Supplementary Note: Sequential mutation of a nanobody against a bacterial type I restriction enzyme endonuclease domain-containing protein

The target was a type I restriction enzyme endonuclease domain-containing protein from Bacteria. All structures and binding effects described here were computed from structural models; none was measured. Residues are numbered sequentially along each chain.

Target sequence: MLRRDRRYRFALPPVFACNNVRYRQEQILKEKAFYDILVRVRDNHSFPYAEEKCITLAKEIAKLVNDKAQYADWSTRDDIKSQLNMDLTVLLYRNGYPPEWDEEVFEKVMEQAENFKKNENE

Starting nanobody sequence: QVQLQESGGGLVQAGGSLRLSCAASGNTSSIIWTGWYRQAPGKEREFVAGIFSSGSTEYADSVKGRFTISRDNAKNTVYLQMNSLKPEDTAVYYCAVITRLRGSRRLAEEYWGQGTQVTVSS

Predicted starting complex, target first:
Amino acid sequence: MLRRDRRYRFALPPVFACNNVRYRQEQILKEKAFYDILVRVRDNHSFPYAEEKCITLAKEIAKLVNDKAQYADWSTRDDIKSQLNMDLTVLLYRNGYPPEWDEEVFEKVMEQAENFKKNENE
Amino acid sequence: QVQLQESGGGLVQAGGSLRLSCAASGNTSSIIWTGWYRQAPGKEREFVAGIFSSGSTEYADSVKGRFTISRDNAKNTVYLQMNSLKPEDTAVYYCAVITRLRGSRRLAEEYWGQGTQVTVSS
């Protein structure tokens, strides 16, 4: 593609473009919220953990939460919350996040995920 | 304490299939994640596929669509179905688990199998 020529481009309908942008924006906001949790816990407890790893781990956490939050009553079910806790422990461990703080991270992740759920139901 | 016994490796022609098994024994209720890694001669060990105790799965990009990880809880066995094998898949395949002891200050631990050779001839 040596030159762009707008006469040959198909523009996506505004509805599809808006839906795609909105979906990406919602994912970015979720990832940013989990990123902020990881950074805040790191800074509050004064341990080294690279910013780039926080970004990668936050994306994995957002994916994990999305997979578990597909059920309407997920936040009140102890079995789903237990599954999320175990899966989050795995993600933190495999990414070298200090395990001493995995319960604090879990509590904040759950609180944030409930906030996302409430906003979706409006 | 968890012991892992791998099986199912061998020699196969390109385009063929193999199914690896990882049978776990010992304190298997503490397992929160099982995964497969591989190491080709002269290369670093790389992630292949993983399965969380919740049933969620993850795959390396190089194997997506060709490999499937699954679990039989009754047999405490995790499988890696490898289809459409390529010479590049030749490696020693390792099973690994992450465990977490309940009611203990002990952190998450990892256990590894001895590895099984997979050789894909062109």
């Amino acid at each position: 593609m040596l030159r762009r020529d707008r006469r040959y481009r198909f523009a996506l309908p505004p509805v599809f473009a808006c839906n795609n942008v909105r979906y990406r924006q919602e994912q970015i906001l979720k990832e940013k919220a989990f990123y902020d949790i990881l950074v805040r816990v790191r800074d509050n407890h004064s341990f080294p953990y690279a910013e780039e790893k926080c970004i990668t781990l936050a994306k994995e956490i957002a994916k994990l939460v999305n997979d578990k939050a597909q059920y309407a009553d997920w936040s009140t079910r102890d079995d789903i919350k237990s599954q999320l806790n175990m899966d989050l422990t795995v993600l933190l461990y495999r990414n070298g996040y200090p395990p001493e703080w995995d319960e604090e991270v879990f509590e904040k992740v759950m609180e944030q995920a409930e906030n996302f759920k409430k906003n979706e139901n409006e | 304490q968890v012991q892992l016994q791998e099986s199912g490796g061998g020699l196969v022609q390109a385009g063929g299939s193999l199914r690896l098994s990882c049978a776990a024994s010992g304190n298997t209720s503490s397992i929160i994640w099982t995964g497969w890694y591989r190491q080709a001669p002269g290369k670093e060990r790389e992630f292949v596929a993983g399965i969380f105790s919740s049933g969620s799965t993850e795959y390396a990009d190089s194997v997506k669509g060709r490999f499937t990880i699954s679990r039989d809880n009754a047999k405490n066995t995790v499988y890696l179905q490898m289809n459409s094998l390529k010479p590049e898949d030749t490696a020693v395949y390792y099973c690994a688990v992450i465990t977490r002891l309940r009611g203990s200050r002990r952190l998450a631990e990892e256990y590894w199998g001895q590895g099984t050779q997979v050789t894909v001839s062109s």

1. The first candidate carried the mutation E58R. In the starting nanobody, E58 (CDR2) formed a salt bridge with target R94, although it also lay near target E60, which has the same charge. With E58R in the sequence, affinity was predicted to be far lower, and the starting design remained the current lead. The model gave no reliable placement for R58, so its contacts could not be read. A likely reason is charge: arginine cannot pair with R94 as glutamate did, and would be expected to repel it.

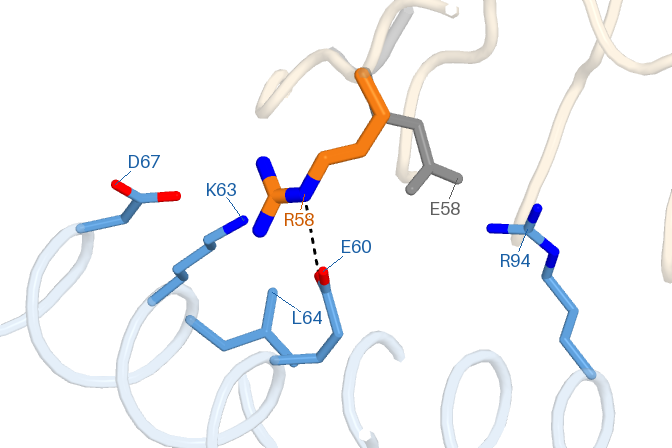
Close-up of E58R, with the old side chain in gray, the new one in orange and target residues E60, K63, L64, D67 and R94 in blue. Here and below, any dashes link polar atoms that lie close in one sampled model; some don't hold up in repeat predictions, and the text doesn't count them.

2. The second candidate carried W33M. W33 (CDR1) of the binder rested against target V90 and R94. Our model suggested that W33M strongly hindered recognition of the target, and the lead was kept. M33 could not be positioned with confidence. The loss may reflect the removal of a broad aromatic side chain, which methionine, smaller and not aromatic, could not replace.

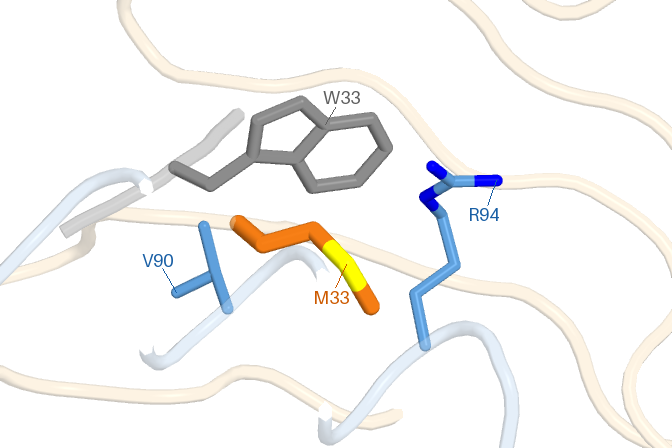
Close-up of W33M, with target residues V90 and R94.

3. The third candidate carried F52Q. F52 (CDR2) lay against target D87, V90 and L91, a largely nonpolar patch. Checked in silico, F52Q looked like a clear binder downgrade, and the lead did not change. Q52 had no dependable modelled position. The probable cause is the exchange of an aromatic ring for a polar amide beside V90 and L91.

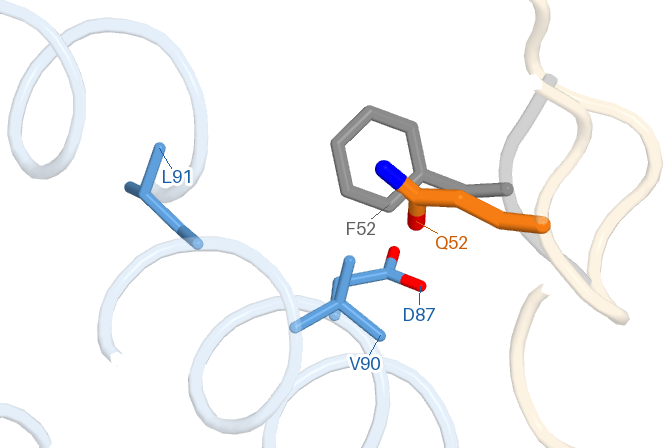
Close-up of F52Q, with target residues D87, V90 and L91.

4. The fourth candidate carried S54T. S54 (CDR2) hydrogen-bonded to target K68 and D87 and also touched Q83. With S54T on board, the binder's engagement with the target was predicted to be impaired, and the lead stood. T54 still touched Q83, but both hydrogen bonds were gone; elsewhere, binder F47 came into contact with R94. Threonine retains a hydroxyl, so its extra methyl group may have been what the site could not accommodate.

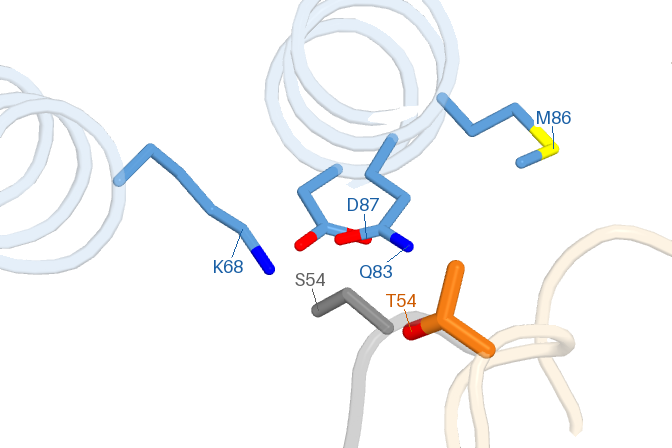
Close-up of S54T, with target residues K68, Q83, M86 and D87.

5. The fifth candidate combined S53Q + S54I + L107I. In the lead, S53 (CDR2) made only slight contact with target M86 and D87, S54 held its hydrogen bonds to K68 and D87 beside Q83, and L107 (CDR3) touched P99. Once the three mutations were in the sequence, affinity was predicted to be far lower, and the lead was retained. None of the new side chains was placed reliably. Isoleucine cannot make side-chain hydrogen bonds, which may have cost the binder at position 54, but the three changes were not tested separately.

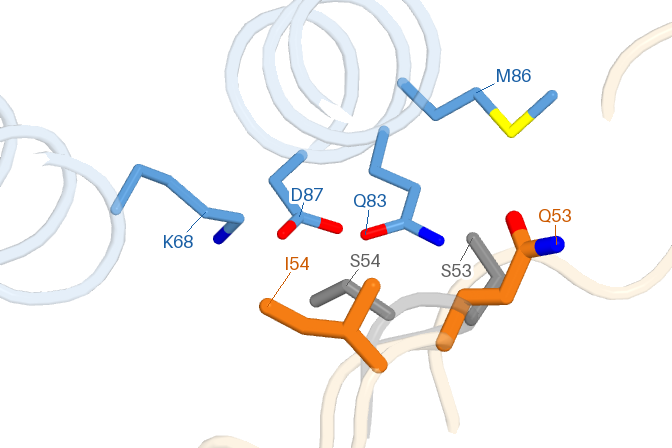
Close-up of S54I and S53Q, with target residues K68, Q83, M86 and D87.

6. The sixth candidate carried S54N alone, again replacing the serine that hydrogen-bonded to target K68 and D87 and touched Q83. Our model suggested that S54N strongly hindered recognition of the target, and the lead was unchanged. The position of N54 was uncertain. Asparagine is polar and can hydrogen-bond, so polarity alone was evidently not enough; its larger size is a plausible reason.

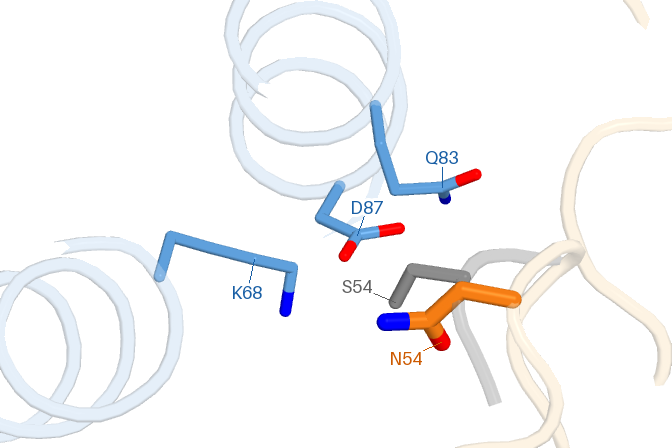
Close-up of S54N, with target residues K68, Q83 and D87.

7. The seventh candidate combined S54D + E58D + R102S. S54 made the contacts already described, E58 paired with target R94 near E60, and R102 (CDR3) had no steady contact with the target. Checked in silico, the combination looked like a severe binder downgrade, and the lead was kept. No new side chain had a trustworthy position. A negative charge at position 54 might have been unwelcome near target D87, but the combination does not show which mutation was responsible.

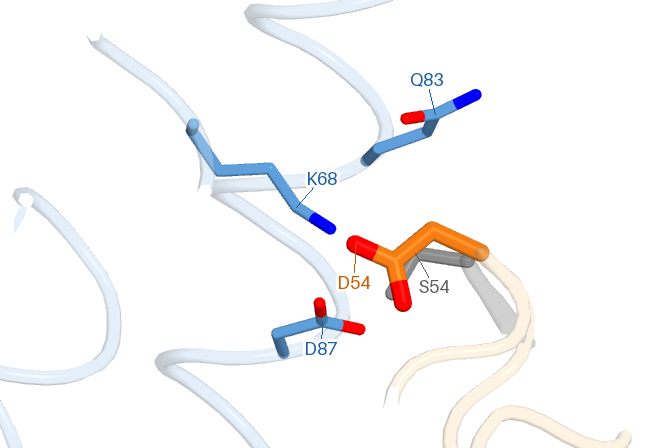
Close-up of S54D, with the variant laid onto the earlier design's pose and target residues K68, Q83 and D87 drawn.

8. The eighth candidate carried L107P. L107 (CDR3) touched target P99. With L107P in place, the binder's engagement with the target was predicted to be enhanced, and this candidate became the current lead. P107 sat against target Y93 instead of P99, while binder R100 lost its hydrogen bond to T89. The gain may have come from setting proline's compact nonpolar ring against the aromatic Y93, outweighing the lost hydrogen bond.

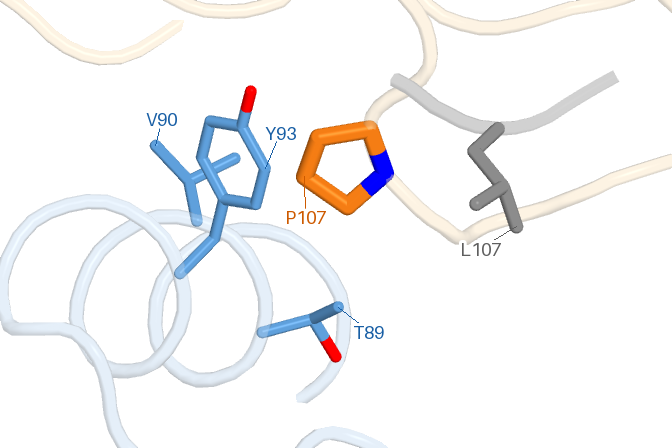
Close-up of L107P, with the old binder laid onto the new pose and target residues T89, V90 and Y93 drawn.

9. The ninth candidate added I32F to the lead carrying P107. I32 (CDR1) lay against target M86 and V90. Once I32F was in the sequence, affinity was predicted to be far lower, and the P107 lead was retained. F32 was not placed with confidence. Both side chains are nonpolar, so the likelier problem was the bulk of the phenyl ring.

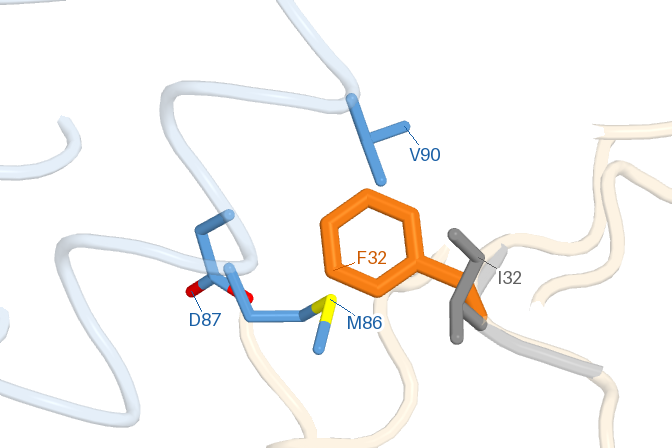
Close-up of I32F, with the variant laid onto the earlier design's pose and target residues M86, D87 and V90 drawn.

10. The tenth candidate carried F52Y. In the current lead, F52 touched target L64, D87, V90 and L91. Our model suggested that F52Y enhanced recognition of the target, and this candidate became the new lead. Y52 kept its contacts with L64, D87 and V90, no longer touched L91, and gained a hydrogen bond to R94. Tyrosine preserves the aromatic ring and adds a hydroxyl, which probably explains the improvement.

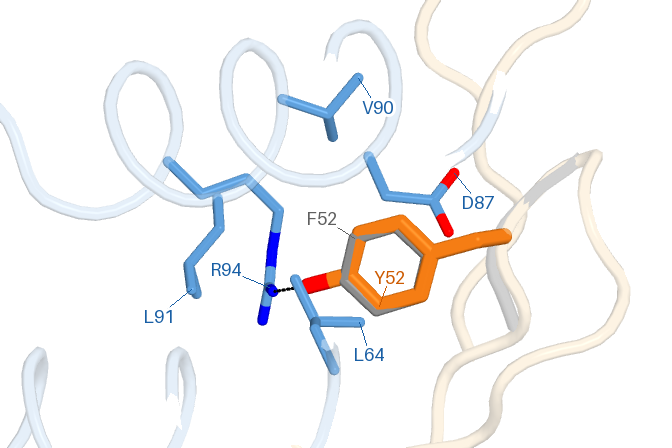
Close-up of F52Y, with target residues L64, D87, V90, L91 and R94.

11. The eleventh candidate combined S54N + S56A + T57I. S54 hydrogen-bonded to target K68 and D87 and touched Q83; S56 (CDR2) hydrogen-bonded to D67 and K68 and lay against D67; T57 (CDR2) only grazed D67. Checked in silico, the combination looked like a major binder downgrade, and the lead carrying Y52 and P107 stayed. N54 touched only Q83, while A56 and I57 had no steady target contact. The binder also shifted: Y52 left L64, and the salt bridge from binder R105 to E103 was lost, while I32 and R100 gained contact with T89 and F47 with R94. The loss of the hydrogen bonds from positions 54 and 56 probably contributed, though their shares cannot be separated.

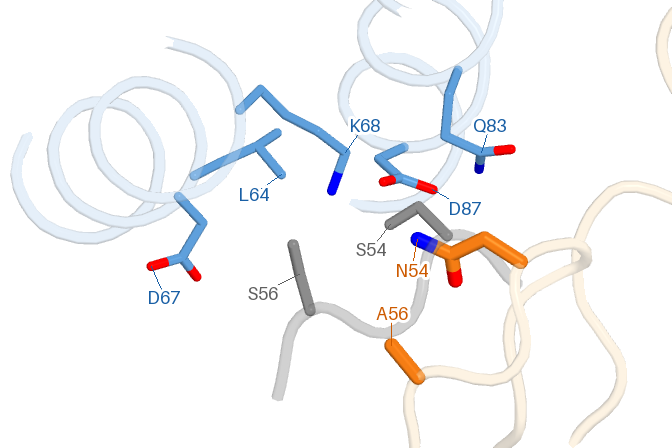
Close-up of S54N and S56A, with target residues L64, D67, K68, Q83 and D87.

12. The twelfth candidate carried T57Y, at the position that made only slight contact with target D67. With T57Y, the binder's engagement with the target was predicted to be preserved, and the lead was not replaced. The backbone of Y57 hydrogen-bonded to K63. Because that contact did not involve the new side chain, the tyrosine itself appeared to add little.

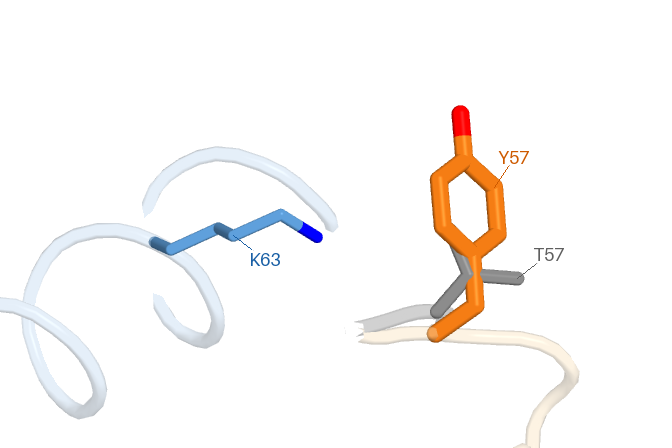
Close-up of T57Y, with target residue K63.

13. The thirteenth candidate returned to I32F, now in the lead carrying both Y52 and P107. I32 still lay against target M86 and V90. Once I32F was in this sequence, affinity was predicted to be far lower, and the lead held. F32 again lacked a reliable position. The change at position 52 had not made phenylalanine acceptable, which is consistent with a limit on bulk at position 32.

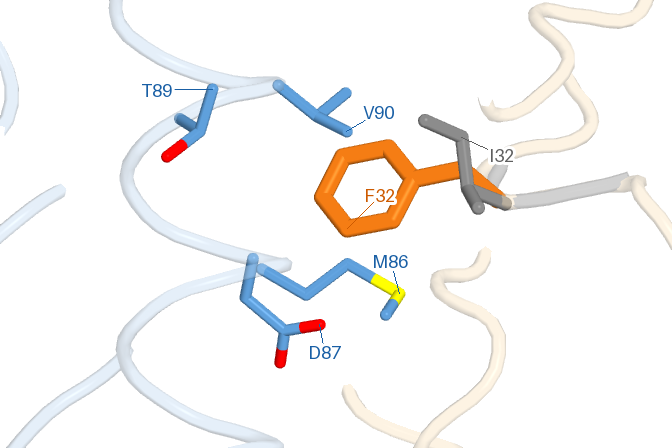
Close-up of I32F in the later lead, with the variant laid onto the earlier design's pose and target residues M86, D87, T89 and V90 drawn.

14. The fourteenth candidate carried P107T, replacing the proline that sat against target Y93. Our model suggested that P107T strongly hindered recognition of the target, and P107 was kept in the lead. T107 touched P99 instead. R100 gained hydrogen bonds to N85 and T89, and I32 reached T89, but Y52 lost L64 and S56 lost its hydrogen bonds to D67 and K68. The more polar threonine may have suited the aromatic Y93 less well than proline.

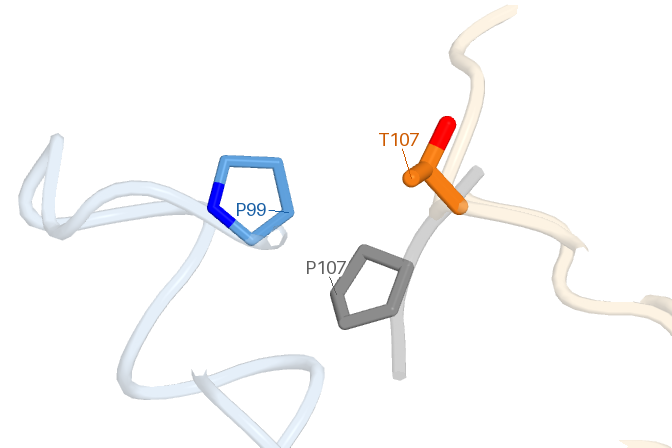
Close-up of P107T, with the old binder laid onto the new pose and target residue P99 drawn.

15. The fifteenth candidate combined I32M + S56Y + E58D. I32 touched target M86 and V90; S56 hydrogen-bonded to D67 and K68 and lay against D67; E58 paired with R94 while crowding E60. Checked in silico, the combination looked like a binder upgrade, and it became the current lead. M32 kept V90, Y56 lay against L64 and D67, and D58 kept its salt bridge with R94 while remaining near E60. P107 also reached T89. Several contacts were lost: Y52 with L64, R105 with E103, and the hydrogen bond from E110 to Y93. The larger surface of Y56 may have compensated for the lost hydrogen bonds, but no single mutation can be credited.

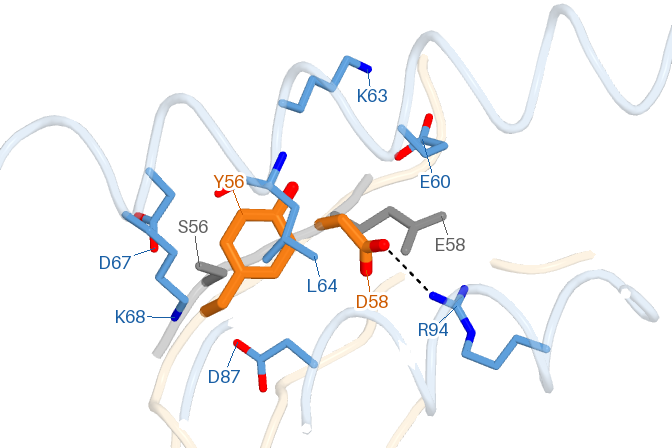
Close-up of S56Y and E58D, with target residues E60, K63, L64, D67, K68, D87 and R94.

16. The sixteenth candidate carried R106K. R106 (CDR3) formed a salt bridge with target D102. With R106K, the binder's engagement with the target was predicted to be preserved, and the lead stayed as it was. K106 kept the salt bridge, and its side chain also hydrogen-bonded to the backbone of P99. Both residues are positively charged, which probably accounts for the similar result.

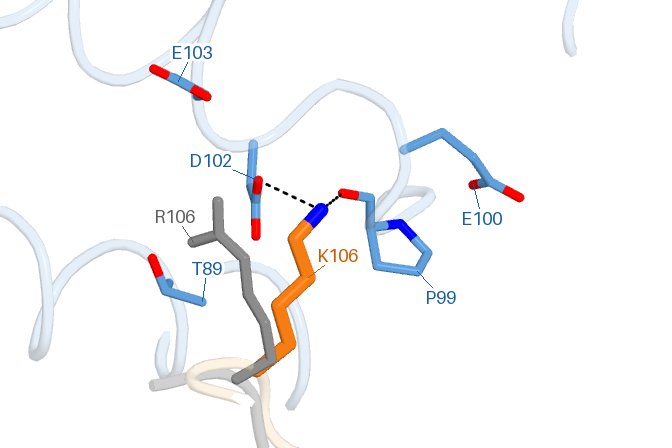
Close-up of R106K, with target residues T89, P99, E100, D102 and E103.

17. The seventeenth candidate combined Y52F + Y56S + E110Q. Y52 touched target D87 and V90 and hydrogen-bonded to R94, Y56 lay against L64 and D67, and E110 (CDR3) rested against Y93. Once all three mutations were in the sequence, affinity was predicted to be far lower, and the lead was unchanged. None of the replacements had a dependable position. Removing the hydroxyl at position 52 and the aromatic ring at position 56 may both have hurt, but the effects were not isolated.

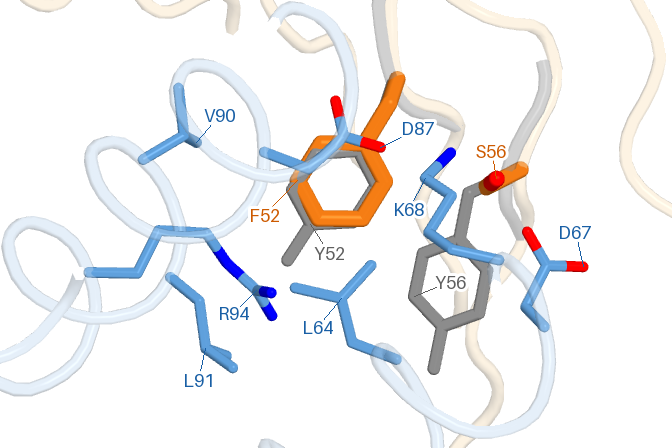
Close-up of Y52F and Y56S, with the variant laid onto the earlier design's pose and target residues L64, D67, K68, D87, V90, L91 and R94 drawn.

18. The eighteenth candidate carried D58K. D58 formed a salt bridge with target R94 while lying near E60. Our model suggested that D58K strongly hindered recognition of the target, and the lead was retained. K58 formed a salt bridge with E60 instead, and M32 touched M86, but R106 lost its salt bridge with D102. Pairing with E60 evidently did not compensate, probably because the positive charge gave up the attraction to R94.

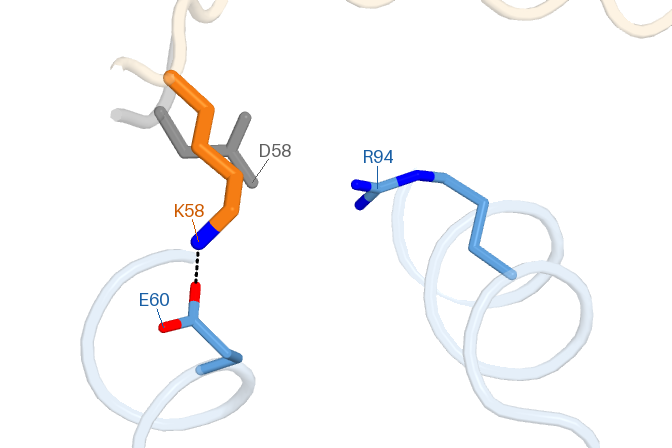
Close-up of D58K, with target residues E60 and R94.

The fifteenth candidate was therefore the best overall, carrying I32M + F52Y + S56Y + E58D + L107P relative to the start. It was predicted to bind far better than the starting nanobody, with a confidently modelled interface.

Final nanobody sequence: QVQLQESGGGLVQAGGSLRLSCAASGNTSSIMWTGWYRQAPGKEREFVAGIYSSGYTDYADSVKGRFTISRDNAKNTVYLQMNSLKPEDTAVYYCAVITRLRGSRRPAEEYWGQGTQVTVSS

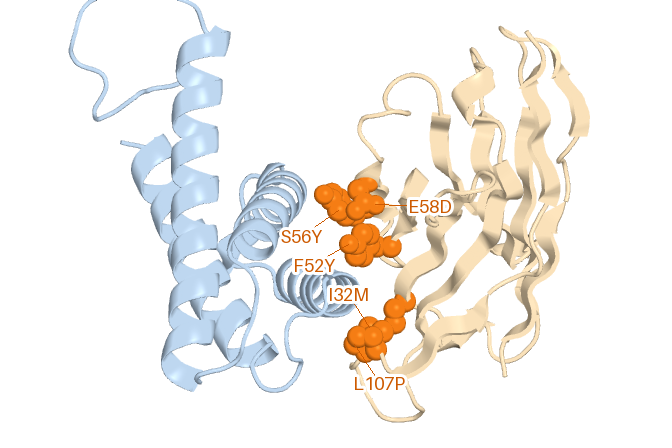
The whole final complex, with the target in pale blue, the binder in pale orange and the side chains that differ from the start shown as orange spheres.

What this target wants from a binder. The predictions favored an aromatic, largely nonpolar core with well-placed charges around it. Binder position 33 favored tryptophan against target V90 and R94; methionine was the only alternative tested. Position 52 favored an aromatic ring with a hydroxyl, so that it could touch D87 and V90 and hydrogen-bond to R94; glutamine was a poor substitute.

Position 54 favored serine, small and able to hydrogen-bond to K68 and D87. Threonine and asparagine each lowered predicted binding on their own, and isoleucine and aspartate appeared only in combinations that failed to improve it. Position 58 called for a negative charge facing R94. Arginine and lysine were both strongly disfavored, even though lysine paired with E60. Glutamate and aspartate both formed the salt bridge, but their relative merit was never isolated.

Position 107 favored proline near Y93 over leucine or threonine. Position 32 tolerated isoleucine and, in combination, methionine, but phenylalanine was strongly disfavored in two backgrounds. Tyrosine at position 56 belonged to an improved combination, so its own contribution remains uncertain. Position 106 needed a positive charge for D102, and arginine and lysine served about equally well. Position 57 appeared to matter little when changed alone.

The predictions thus advise against added bulk at position 54, phenylalanine at position 32, positive charge at position 58, and loss of the aromatic side chains at positions 33 and 52.